# A computed helical binder on the Trp84 face of a bacterial synthase

## The target surface

The target is 2-C-methyl-D-erythritol 2,4-cyclodiphosphate synthase from Deltaproteobacteria, an enzyme of the pathway that many bacteria use to make isoprenoid precursors. The structures and the binding outcomes described here all come from computation; none has been measured.

Target sequence: MLDNLRIGLGTDAHAFGEASGPIWVGGVQVEHSRNLDGHSDADVLVHALVDALLGALNMGDIGEHFPSSDPQWKGAPSLDFLAWTRDQLEKRGAKILSVDSAIMAQEPRMKPYIGSIRQKLSECLRIEASRVSVKSTTTDYLGFVGRKEGIAAQAVCLLALPEAKKS

The binder covers a surface with two characters. One part is greasy and aromatic, built around the target's Phe66, Trp73, Phe81 and Trp84. The other is charged, with Asp80, Arg86, Asp87, Glu90 and Lys91 on helices and Asp70 and Arg126 on loops. Between Trp73 and Pro77 runs a loop with exposed backbone.

The binder is a minibinder of 82 residues that meets this surface mainly with helices 3 and 4.

Starting design: SAERERRRKALARELYEELVELERQGGSIGELKEFMRERARGMSREDARLFISDVIDNAFEARDKSMFVALLKIQRALEAEQ

Co-folded model of the target and the binder:
Amino acid sequence: MLDNLRIGLGTDAHAFGEASGPIWVGGVQVEHSRNLDGHSDADVLVHALVDALLGALNMGDIGEHFPSSDPQWKGAPSLDFLAWTRDQLEKRGAKILSVDSAIMAQEPRMKPYIGSIRQKLSECLRIEASRVSVKSTTTDYLGFVGRKEGIAAQAVCLLALPEAKKS
Amino acid sequence: SAERERRRKALARELYEELVELERQGGSIGELKEFMRERARGMSREDARLFISDVIDNAFEARDKSMFVALLKIQRALEAEQ
């Protein structure tokens, strides 16, 4: 029976800022000439992943209520959000079966960082790296990503929940 | 056990409410951290982690954005000390 499976989807985008880099993507420092605009570390991939996991748990959209541009988030590292999300999974007995994700960036080139990103995310979630897939693409110079105005990310997860409890 | 979990969550809610009052009175993030450290005194490493996580849950449920961020920072700082 597959009634205990849950799919989650998350997306996020951040504009490049006026200051010099580096930027944070997937918990990894990535070389770039410009930073990302926002009051948090603006980690687009971690934010997308948090929303995917919370969505699969039906816990709402934390990104909408806690946007990176909000001054109240100043200095909050995105990996702490991810660790808190992992704790939500543990408290509910949920298991992460698979994570897939894509980083959409015209620049910087993400390929040199993919391995490190996979490792960082799997370590934070306390799951095997083989369960975490990270890829990148440009948009062939189309749209805000292609015009180098910012970057975006998508994440999808598949969870297995234990038997549901009635309230 | 379910009773042990209920006690932990009750203590976490009580601590969350005390932290909110301390912040309202002008308490710094460092003072909040020290207050949390005292209330977790004597717990095992794993019990303290779950307790602190339950305190953070209260801020999330209340949509208390500033406290949620502060508590995430405090959790990281306390874990780094272990």
């Amino acid at each position: 029976m597959l009634d205990n499976l849950r799919i989650g989807l998350g997306t996020d985008a951040h504009a490049f800022g006026e200051a010099s880099g580096p930027i944070w993507v997937g918990g990894v420092q990535v070389e770039h000439s410009r930073n990302l605009d926002g009051h948090s570390d603006a980690d687009v991939l971690v934010h997308a992943l948090v929303d995917a996991l919370l969505g699969a748990l039906n816990m709402g959209d934390i990104g909408e209520h806690f946007p990176s541009s909000d001054p109240q988030w100043k200095g909050a590292p995105s990996l702490d959000f991810l660790a808190w999300t992992r704790d939500q999974l543990e408290k509910r007995g949920a298991k992460i079966l698979s994570v897939d994700s894509a980083i959409m960036a015209q620049e910087p080139r993400m390929k040199p960082y993919i391995g490190s990103i996979r490792q960082k995310l799997s370590e934070c979630l306390r799951i095997e790296a083989s369960r975490v897939s990270v890829k990148s693409t440009t948009t062939d110079y189309l749209g805000f990503v292609g015009r180098k105005e910012g970057i975006a990310a998508q994440a999808v997860c598949l969870l297995a929940l234990p038997e549901a409890k009635k309230s | 056990s379910a009773e042990r979990e209920r006690r932990r969550k009750a203590l976490a809610r009580e601590l969350y409410e005390e932290l909110v009052e301390l912040e309202r009175q002008g308490g710094s993030i460092g003072e909040l951290k020290e207050f949390m450290r005292e209330r977790a005194r004597g717990m095992s490493r794993e019990d303290a982690r779950l307790f602190i996580s339950d305190v953070i849950d209260n801020a999330f449920e209340a949509r208390d954005k500033s406290m949620f961020v502060a508590l995430l920072k405090i959790q990281r700082a306390l874990e780094a000390e272990q």

In the starting design, binder Phe68 on helix 4 sits among all four aromatic residues, with Phe60 on helix 3 beside Phe66 and Trp84. Around them, Asp54 and Asp57 pair with Lys91, Lys65 with Asp70, and Arg76 with Asp80. This design is the first incumbent.

## The aromatic patch

The first mutant carries phenylalanine 60 to valine on helix 3 and glutamine 75 to tyrosine on helix 4. Its predicted affinity is about level with the incumbent's, so the starting design stays in place. Val60 still rests against the target's Phe66 and Trp84, despite its smaller size. Tyr75 hydrogen-bonds to Asp87, which Gln75 only grazes, and binder Glu79 gains a salt bridge with Arg126. Against that, Ile56 leaves Trp84 and Arg63 leaves His65. The gains and losses may simply offset each other.

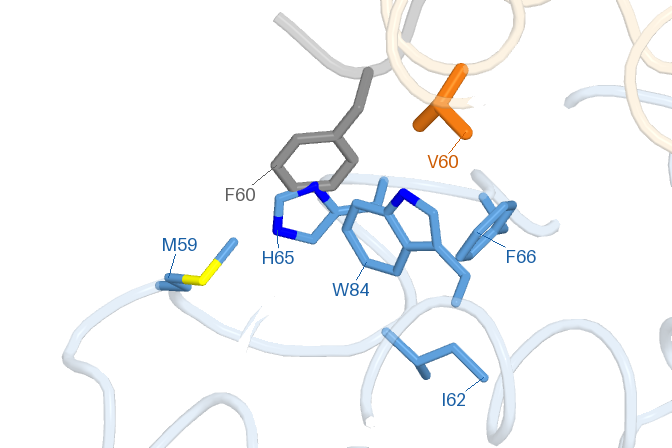
Phenylalanine 60 to valine in close-up, with the old side chain gray, the new one orange, and target residues including Phe66 and Trp84 blue. Throughout, dashed lines are the polar contacts of just the one model drawn; the description keeps to bonds found in a majority of the models.

The next mutant makes two mutations on helix 4: lysine 65 to phenylalanine and phenylalanine 68 to arginine. It is predicted to bind far more weakly, and the incumbent stays. Lys65 had lain against Phe66 and paired with Asp70, while Phe68 had filled the space between Phe66, Trp73, Phe81 and Trp84. The model finds no reliable placement for the mutant, so its new contacts can't be read. A likely reason is that Arg68 brings a charge into an aromatic pocket, though the two mutations are not separated.

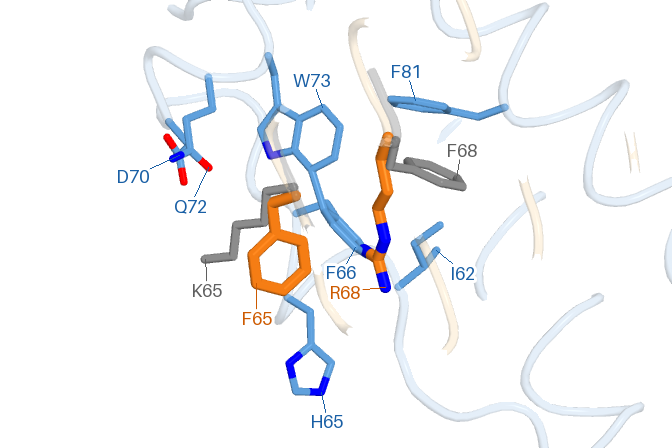
Lysine 65 to phenylalanine and phenylalanine 68 to arginine, laid onto the earlier design's pose, near target Phe66, Asp70, Trp73 and Phe81.

## The loop from Asp70 to Ala76

Three helix 4 mutations come together here: lysine 65 to arginine, glutamine 75 to tyrosine and arginine 76 to aspartate. Predicted affinity falls plainly, and the incumbent is kept. Arg65 preserves the positive charge that Lys65 offers Asp70. At position 76, however, an arginine that pairs with the target's Asp80 becomes an aspartate, and two like charges near each other would be expected to repel. That is only an inference, since the mutant has no dependable modelled pose.

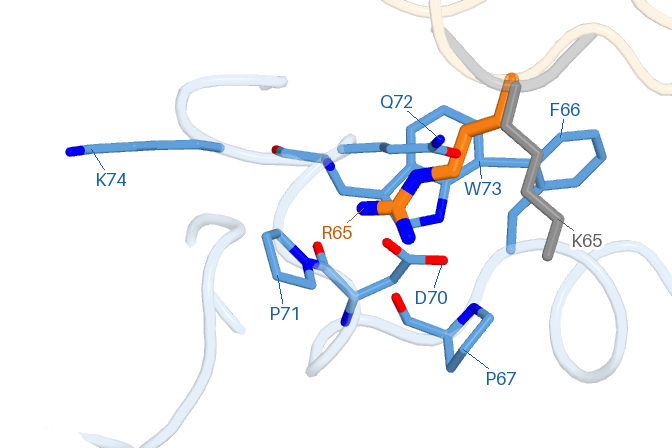
Lysine 65 to arginine, laid onto the earlier design's pose, with target residues including Phe66, Asp70 and Trp73.

Another mutant combines aspartate 57 to asparagine and phenylalanine 60 to valine on helix 3 with lysine 65 to arginine on helix 4. This one is predicted to bind more tightly, by a plain margin, and becomes the incumbent. The binder shifts on the target. Arg65 now lies along Gln72, Trp73 and Ala76 and hydrogen-bonds to the backbone of Lys74 and Gly75, in place of Lys65's contacts with Phe66 and Asp70. Asn57 keeps the hydrogen bonds to Trp84 and Gln88 but gives up the salt bridge with Lys91, and Val60 keeps its aromatic neighbours. Arg63 picks up Asp70, while Arg49 loses its salt bridge with Asp87. Arg65's new hold on the loop may contribute, but the three mutations share the result.

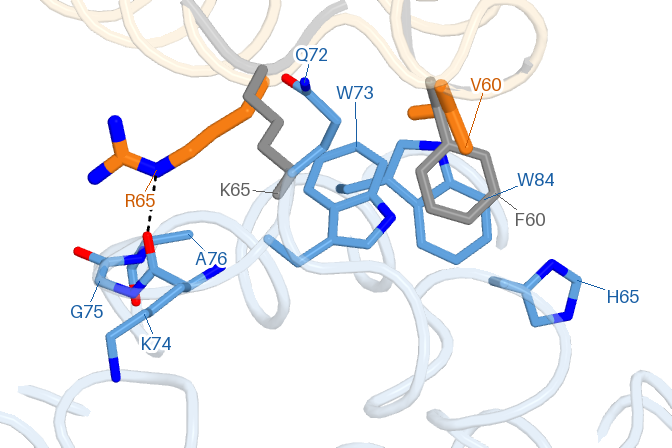
Lysine 65 to arginine and phenylalanine 60 to valine, with the old binder laid onto the new pose, near target Trp73, Lys74, Gly75 and Trp84.

## Helix 3 against helix 4

Now isoleucine 56 becomes methionine on helix 3, and phenylalanine 68 becomes leucine on helix 4. The mutant is predicted to lose a great deal of binding strength, so the incumbent remains. Ile56 makes only light contact with Trp84 and Asp87. Phe68 is far more engaged, touching Phe66, Trp73, Asp80, Phe81 and Trp84. Leucine is greasy but smaller and not aromatic, which may leave that pocket underfilled. With no trustworthy pose for the mutant, the share of each mutation is unknown.

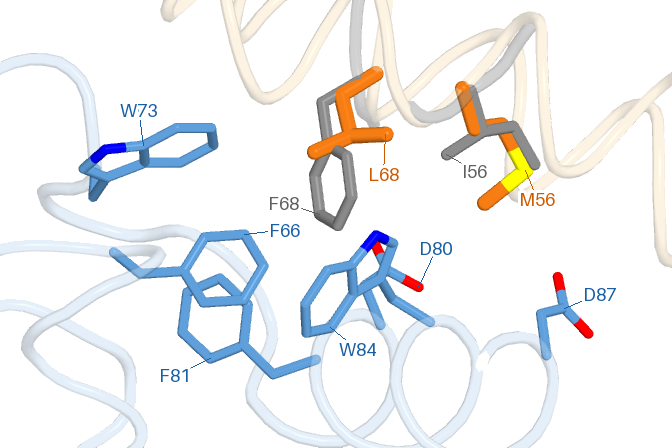
Phenylalanine 68 to leucine and isoleucine 56 to methionine, laid onto the earlier design's pose, near target Phe66, Trp73, Trp84 and Asp87.

The following mutant joins isoleucine 56 to valine with arginine 65 to leucine and leucine 72 to phenylalanine. Again the predicted drop in affinity is large, and the incumbent stands. Arg65 is the residue that hydrogen-bonds to the loop backbone at Lys74 and Gly75, and a leucine side chain cannot do so. Leu72 rests on Asp80, where phenylalanine would be bulkier. Losing the arginine is a plausible cause, but the pose is unresolved and the other two mutations cannot be cleared.

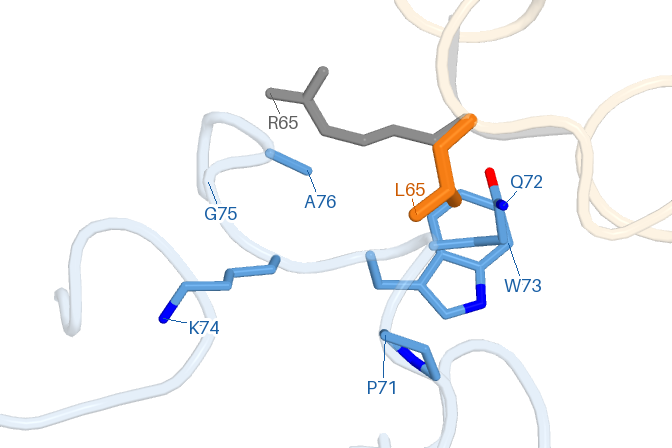
Arginine 65 to leucine, laid onto the earlier design's pose, with target residues including Gln72, Trp73, Lys74 and Gly75.

On helix 3, isoleucine 56 to tyrosine is paired with asparagine 57 to histidine. The pair is predicted to weaken binding severely, leaving the incumbent unchanged. Asn57 hydrogen-bonds to Trp84 and Gln88, and Ile56 lies lightly beside Trp84 and Asp87. Both replacements are larger, so crowding is a reasonable suspicion. The model offers no firm placement to test it.

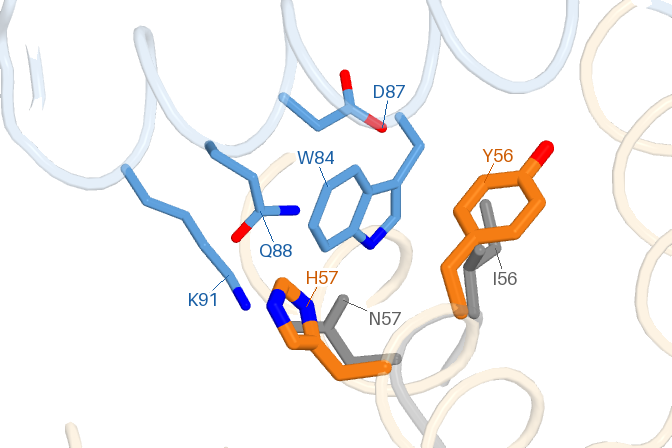
Asparagine 57 to histidine and isoleucine 56 to tyrosine, laid onto the earlier design's pose, near target Trp84, Asp87, Gln88 and Lys91.

A further mutant has serine 53 to asparagine, phenylalanine 68 to leucine and glutamine 75 to asparagine. Its predicted affinity is much lower, and the incumbent holds. Ser53 sits against Asp87, and Gln75 hydrogen-bonds to Arg86 and Asp87; asparagine is one carbon shorter than glutamine and may not reach as well. Leu68 also returns here, in the place of the phenylalanine that fills the aromatic patch. No clear pose emerges, so the blame stays shared.

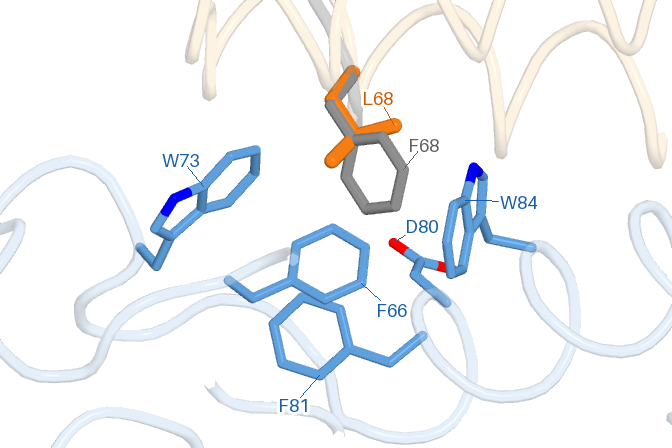
Phenylalanine 68 to leucine, laid onto the earlier design's pose, with target residues including Phe66, Trp73, Phe81 and Trp84.

Serine 53 to arginine, isoleucine 56 to valine and phenylalanine 68 to proline make up the next mutant. Binding is predicted to be far weaker, and the incumbent is retained. Proline lacks the aromatic ring that Phe68 places among Phe66, Trp73, Phe81 and Trp84, and it tends to disrupt helices, which could disturb helix 4 itself. Any contact between Arg53 and Asp87 is impossible to judge, because the modelled pose is not reliable.

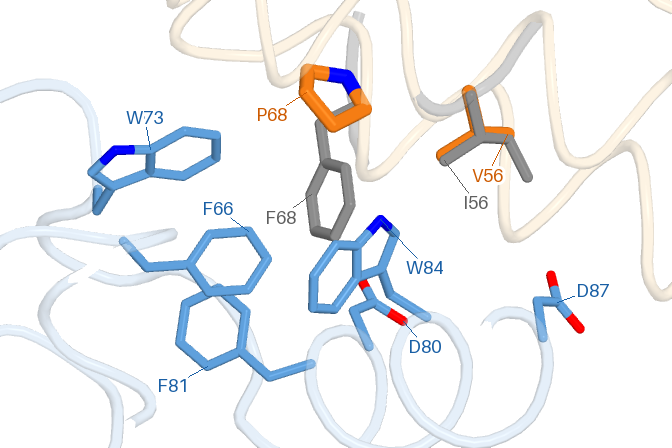
Phenylalanine 68 to proline and isoleucine 56 to valine, laid onto the earlier design's pose, near target Phe66, Trp73, Trp84 and Asp87.

## The charged rim

Serine 53 to isoleucine on helix 3 joins arginine 76 to aspartate and glutamate 79 to arginine on helix 4. Predicted affinity rises by a large margin, and this mutant becomes the incumbent. Ile53 reaches Glu90 and Lys91 as well as Asp87, the only one of the three that Ser53 meets. Asp76 exchanges a salt bridge with Asp80 for one with Arg126, while Arg79 gives up pairing with Arg126 and pairs with Glu90 instead. Arg79 still lies against Arg126, a like charge. The larger greasy contact and the rearranged charge pairs may both help, but nothing here separates them.

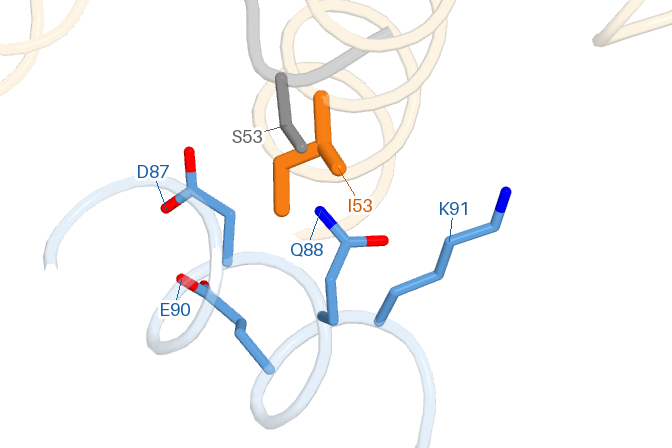
Serine 53 to isoleucine in close-up, with target Asp87, Gln88, Glu90 and Lys91.

The next mutant has leucine 50 to isoleucine, leucine 72 to valine and glutamine 75 to methionine. It is predicted to bind much more weakly, so the incumbent is kept. Val72 still rests on Asp80, and position 50 has only faint contact to lose. Met75 drops the hydrogen bonds that Gln75 makes to Arg86 and Asp87, as expected of a side chain poorly suited to hydrogen bonding. Ile53 also loses Glu90. These losses seem modest for so large a fall, and the contacts do not fully explain it.

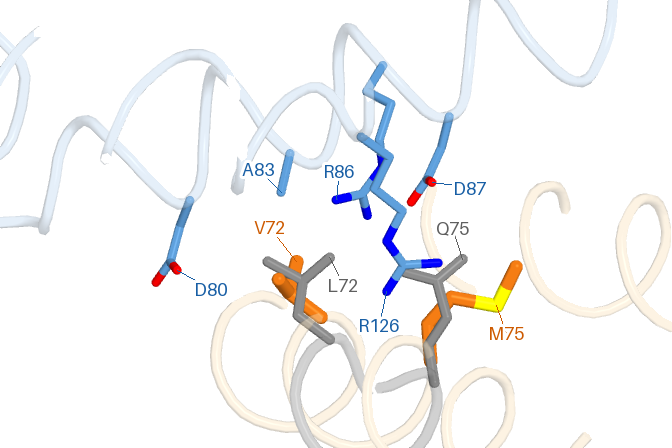
Leucine 72 to valine and glutamine 75 to methionine in close-up, with target residues including Asp80, Arg86 and Asp87.

Glycine 30 to asparagine on helix 2 comes with valine 69 to glutamine on helix 4. The mutant is predicted to strengthen binding plainly, and it takes over as the incumbent. Gln69 hydrogen-bonds to Asp80, a residue that Val69 only brushes; a polar side chain suits that charged neighbour better. Position 30 has no steady contact with the target before or after, so any effect it has would be indirect. Arg63 also settles against Pro67.

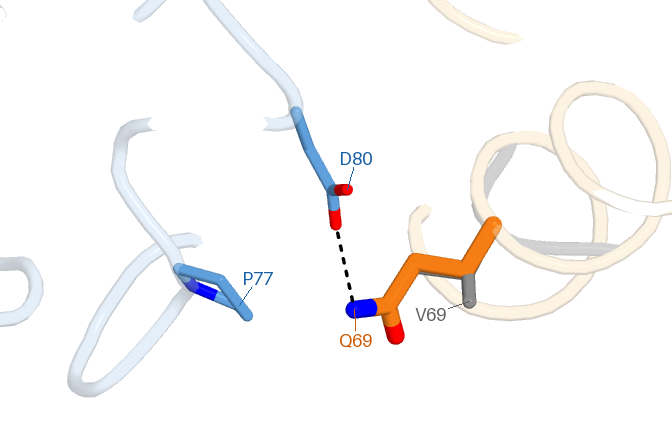
Valine 69 to glutamine in close-up, with target Pro77 and Asp80.

## The Trp73 loop and Glu90

Arginine 49 to lysine on helix 3 is combined with arginine 65 to glutamine on helix 4. Predicted affinity falls sharply, and the incumbent is unchanged. Arg49 makes only slight contact with Glu90, and lysine keeps its charge. Arg65 does more, hydrogen-bonding to the backbone of Gln72 and Lys74 and lying along Gln72, Trp73 and Ala76. Glutamine is shorter and uncharged, so it may not replace that hold, but the mutant's pose is too uncertain to show it.

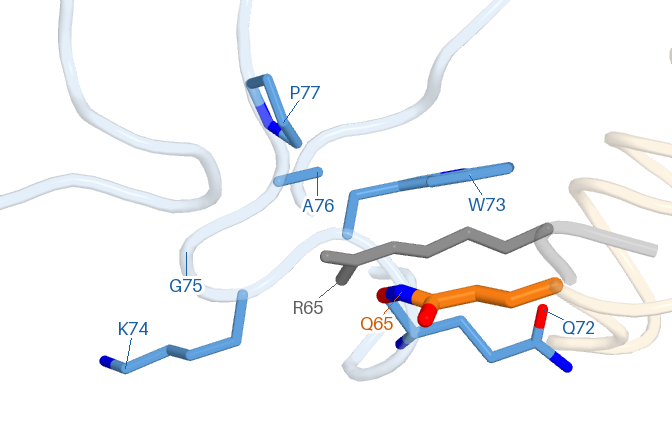
Arginine 65 to glutamine in close-up, with target residues including Gln72, Trp73, Lys74 and Ala76.

Isoleucine 53 to tyrosine and arginine 65 to methionine form another mutant. It too is predicted to bind far more weakly, and the incumbent stays. This time the pose is readable. Tyr53 keeps the contacts with Asp87, Glu90 and Lys91 and adds a hydrogen bond to Glu90. Met65 still lies against Gln72, Trp73 and Ala76, but the hydrogen bonds to the loop backbone are gone. Those lost bonds are the likelier cause, although Arg63 also leaves Pro67 and Gln75 loses Arg86.

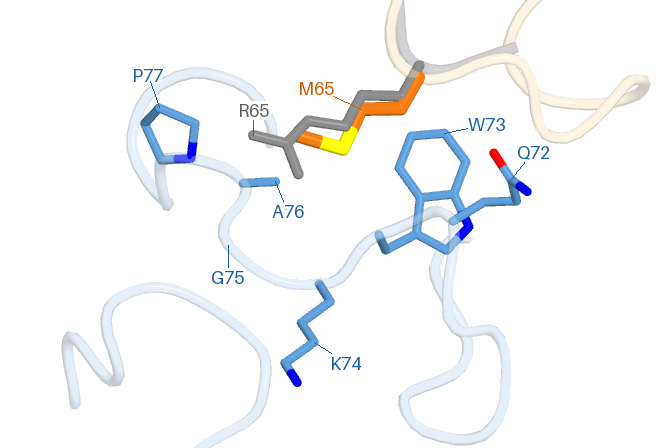
Arginine 65 to methionine in close-up, with target residues including Gln72, Trp73, Lys74 and Ala76.

## The outer edge

Lysine 9 to aspartate on helix 1, leucine 50 to glutamine on helix 3 and arginine 79 to tryptophan on helix 4 are made together. Predicted affinity is essentially unchanged, and the incumbent keeps its place. Trp79 still lies against Arg126 but loses the salt bridge with Glu90. Asp9 removes a like charge near Lys91 without forming a steady contact of its own, and Gln50 touches the target as faintly as Leu50. Relief from like charges may balance the lost salt bridge.

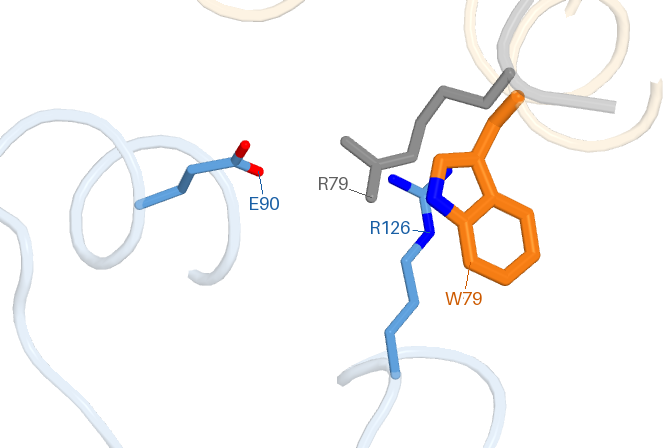
Arginine 79 to tryptophan in close-up, with target Glu90 and Arg126.

Arginine 8 to isoleucine, leucine 50 to aspartate and glutamine 75 to tyrosine make the next mutant. It is predicted to bind about as tightly as the incumbent, which therefore remains. Tyr75 trades hydrogen bonds to Arg86 and Asp87 for one to Glu90 and contact with Asp87. Val60 and Leu72 gain Trp84, while Ile53 loses Glu90. Positions 8 and 50 had little contact to begin with. The exchange looks roughly even.

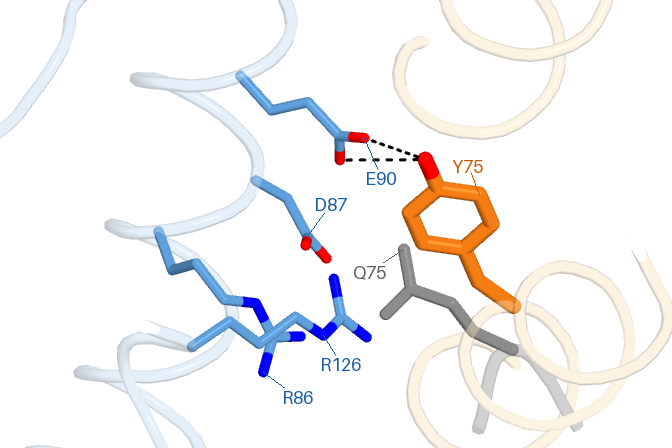
Glutamine 75 to tyrosine in close-up, with target Arg86, Asp87, Glu90 and Arg126.

## The complete interface

The overall best is the incumbent that carries Asn30 and Gln69. Its predicted affinity is far higher than the starting design's, and its modelled interface is confident.

Final design: SAERERRRKALARELYEELVELERQGGSINELKEFMRERARGMSREDARLFIIDVINNAVEARDRSMFQALLKIQDALRAEQ

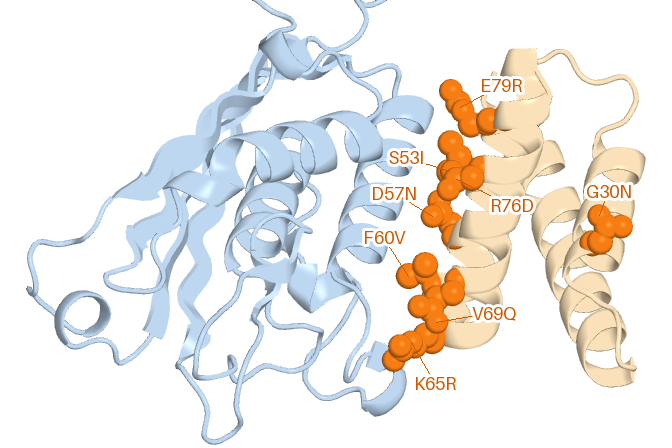
The whole final complex, with the target pale blue, the binder pale orange, and side chains that differ from the start shown as orange spheres.

## What this target wants from a binder

At the aromatic patch, the predictions favor phenylalanine at position 68. Leucine, proline and arginine there all appear in much weaker mutants, though always with other mutations. Valine at 60 is enough beside it. Ile56, Asn57 and Leu72 are best left alone on present evidence, since the replacements tried all occur in mutants that fare badly, but none was tested by itself.

Along the Trp73 loop, the predictions favor arginine at position 65, long enough to lie beside Trp73 and able to hydrogen-bond to the loop backbone. Phenylalanine, leucine, glutamine and methionine all accompany large losses. Methionine is the most telling, because it keeps the packing and loses the hydrogen bonds.

On the charged rim, side chains should answer the charge they face. Asp76 with Arg126, Arg79 with Glu90, and Gln69 with Asp80 all belong to favored designs, as does a greasy isoleucine at 53 across Asp87, Glu90 and Lys91. Aspartate at 76 also appears in a weaker mutant without Arg79, so the two may need each other. Position 75 accepts glutamine or tyrosine, while asparagine and methionine come with heavy losses. Positions 8, 9 and 50 touch the target lightly and leave more freedom, though isoleucine at 50 appears in one poor mutant.

The things to avoid, then, are a charge or a smaller side chain in the aromatic pocket, a side chain at 65 that cannot hold the loop backbone, and like charges left facing each other without a partner.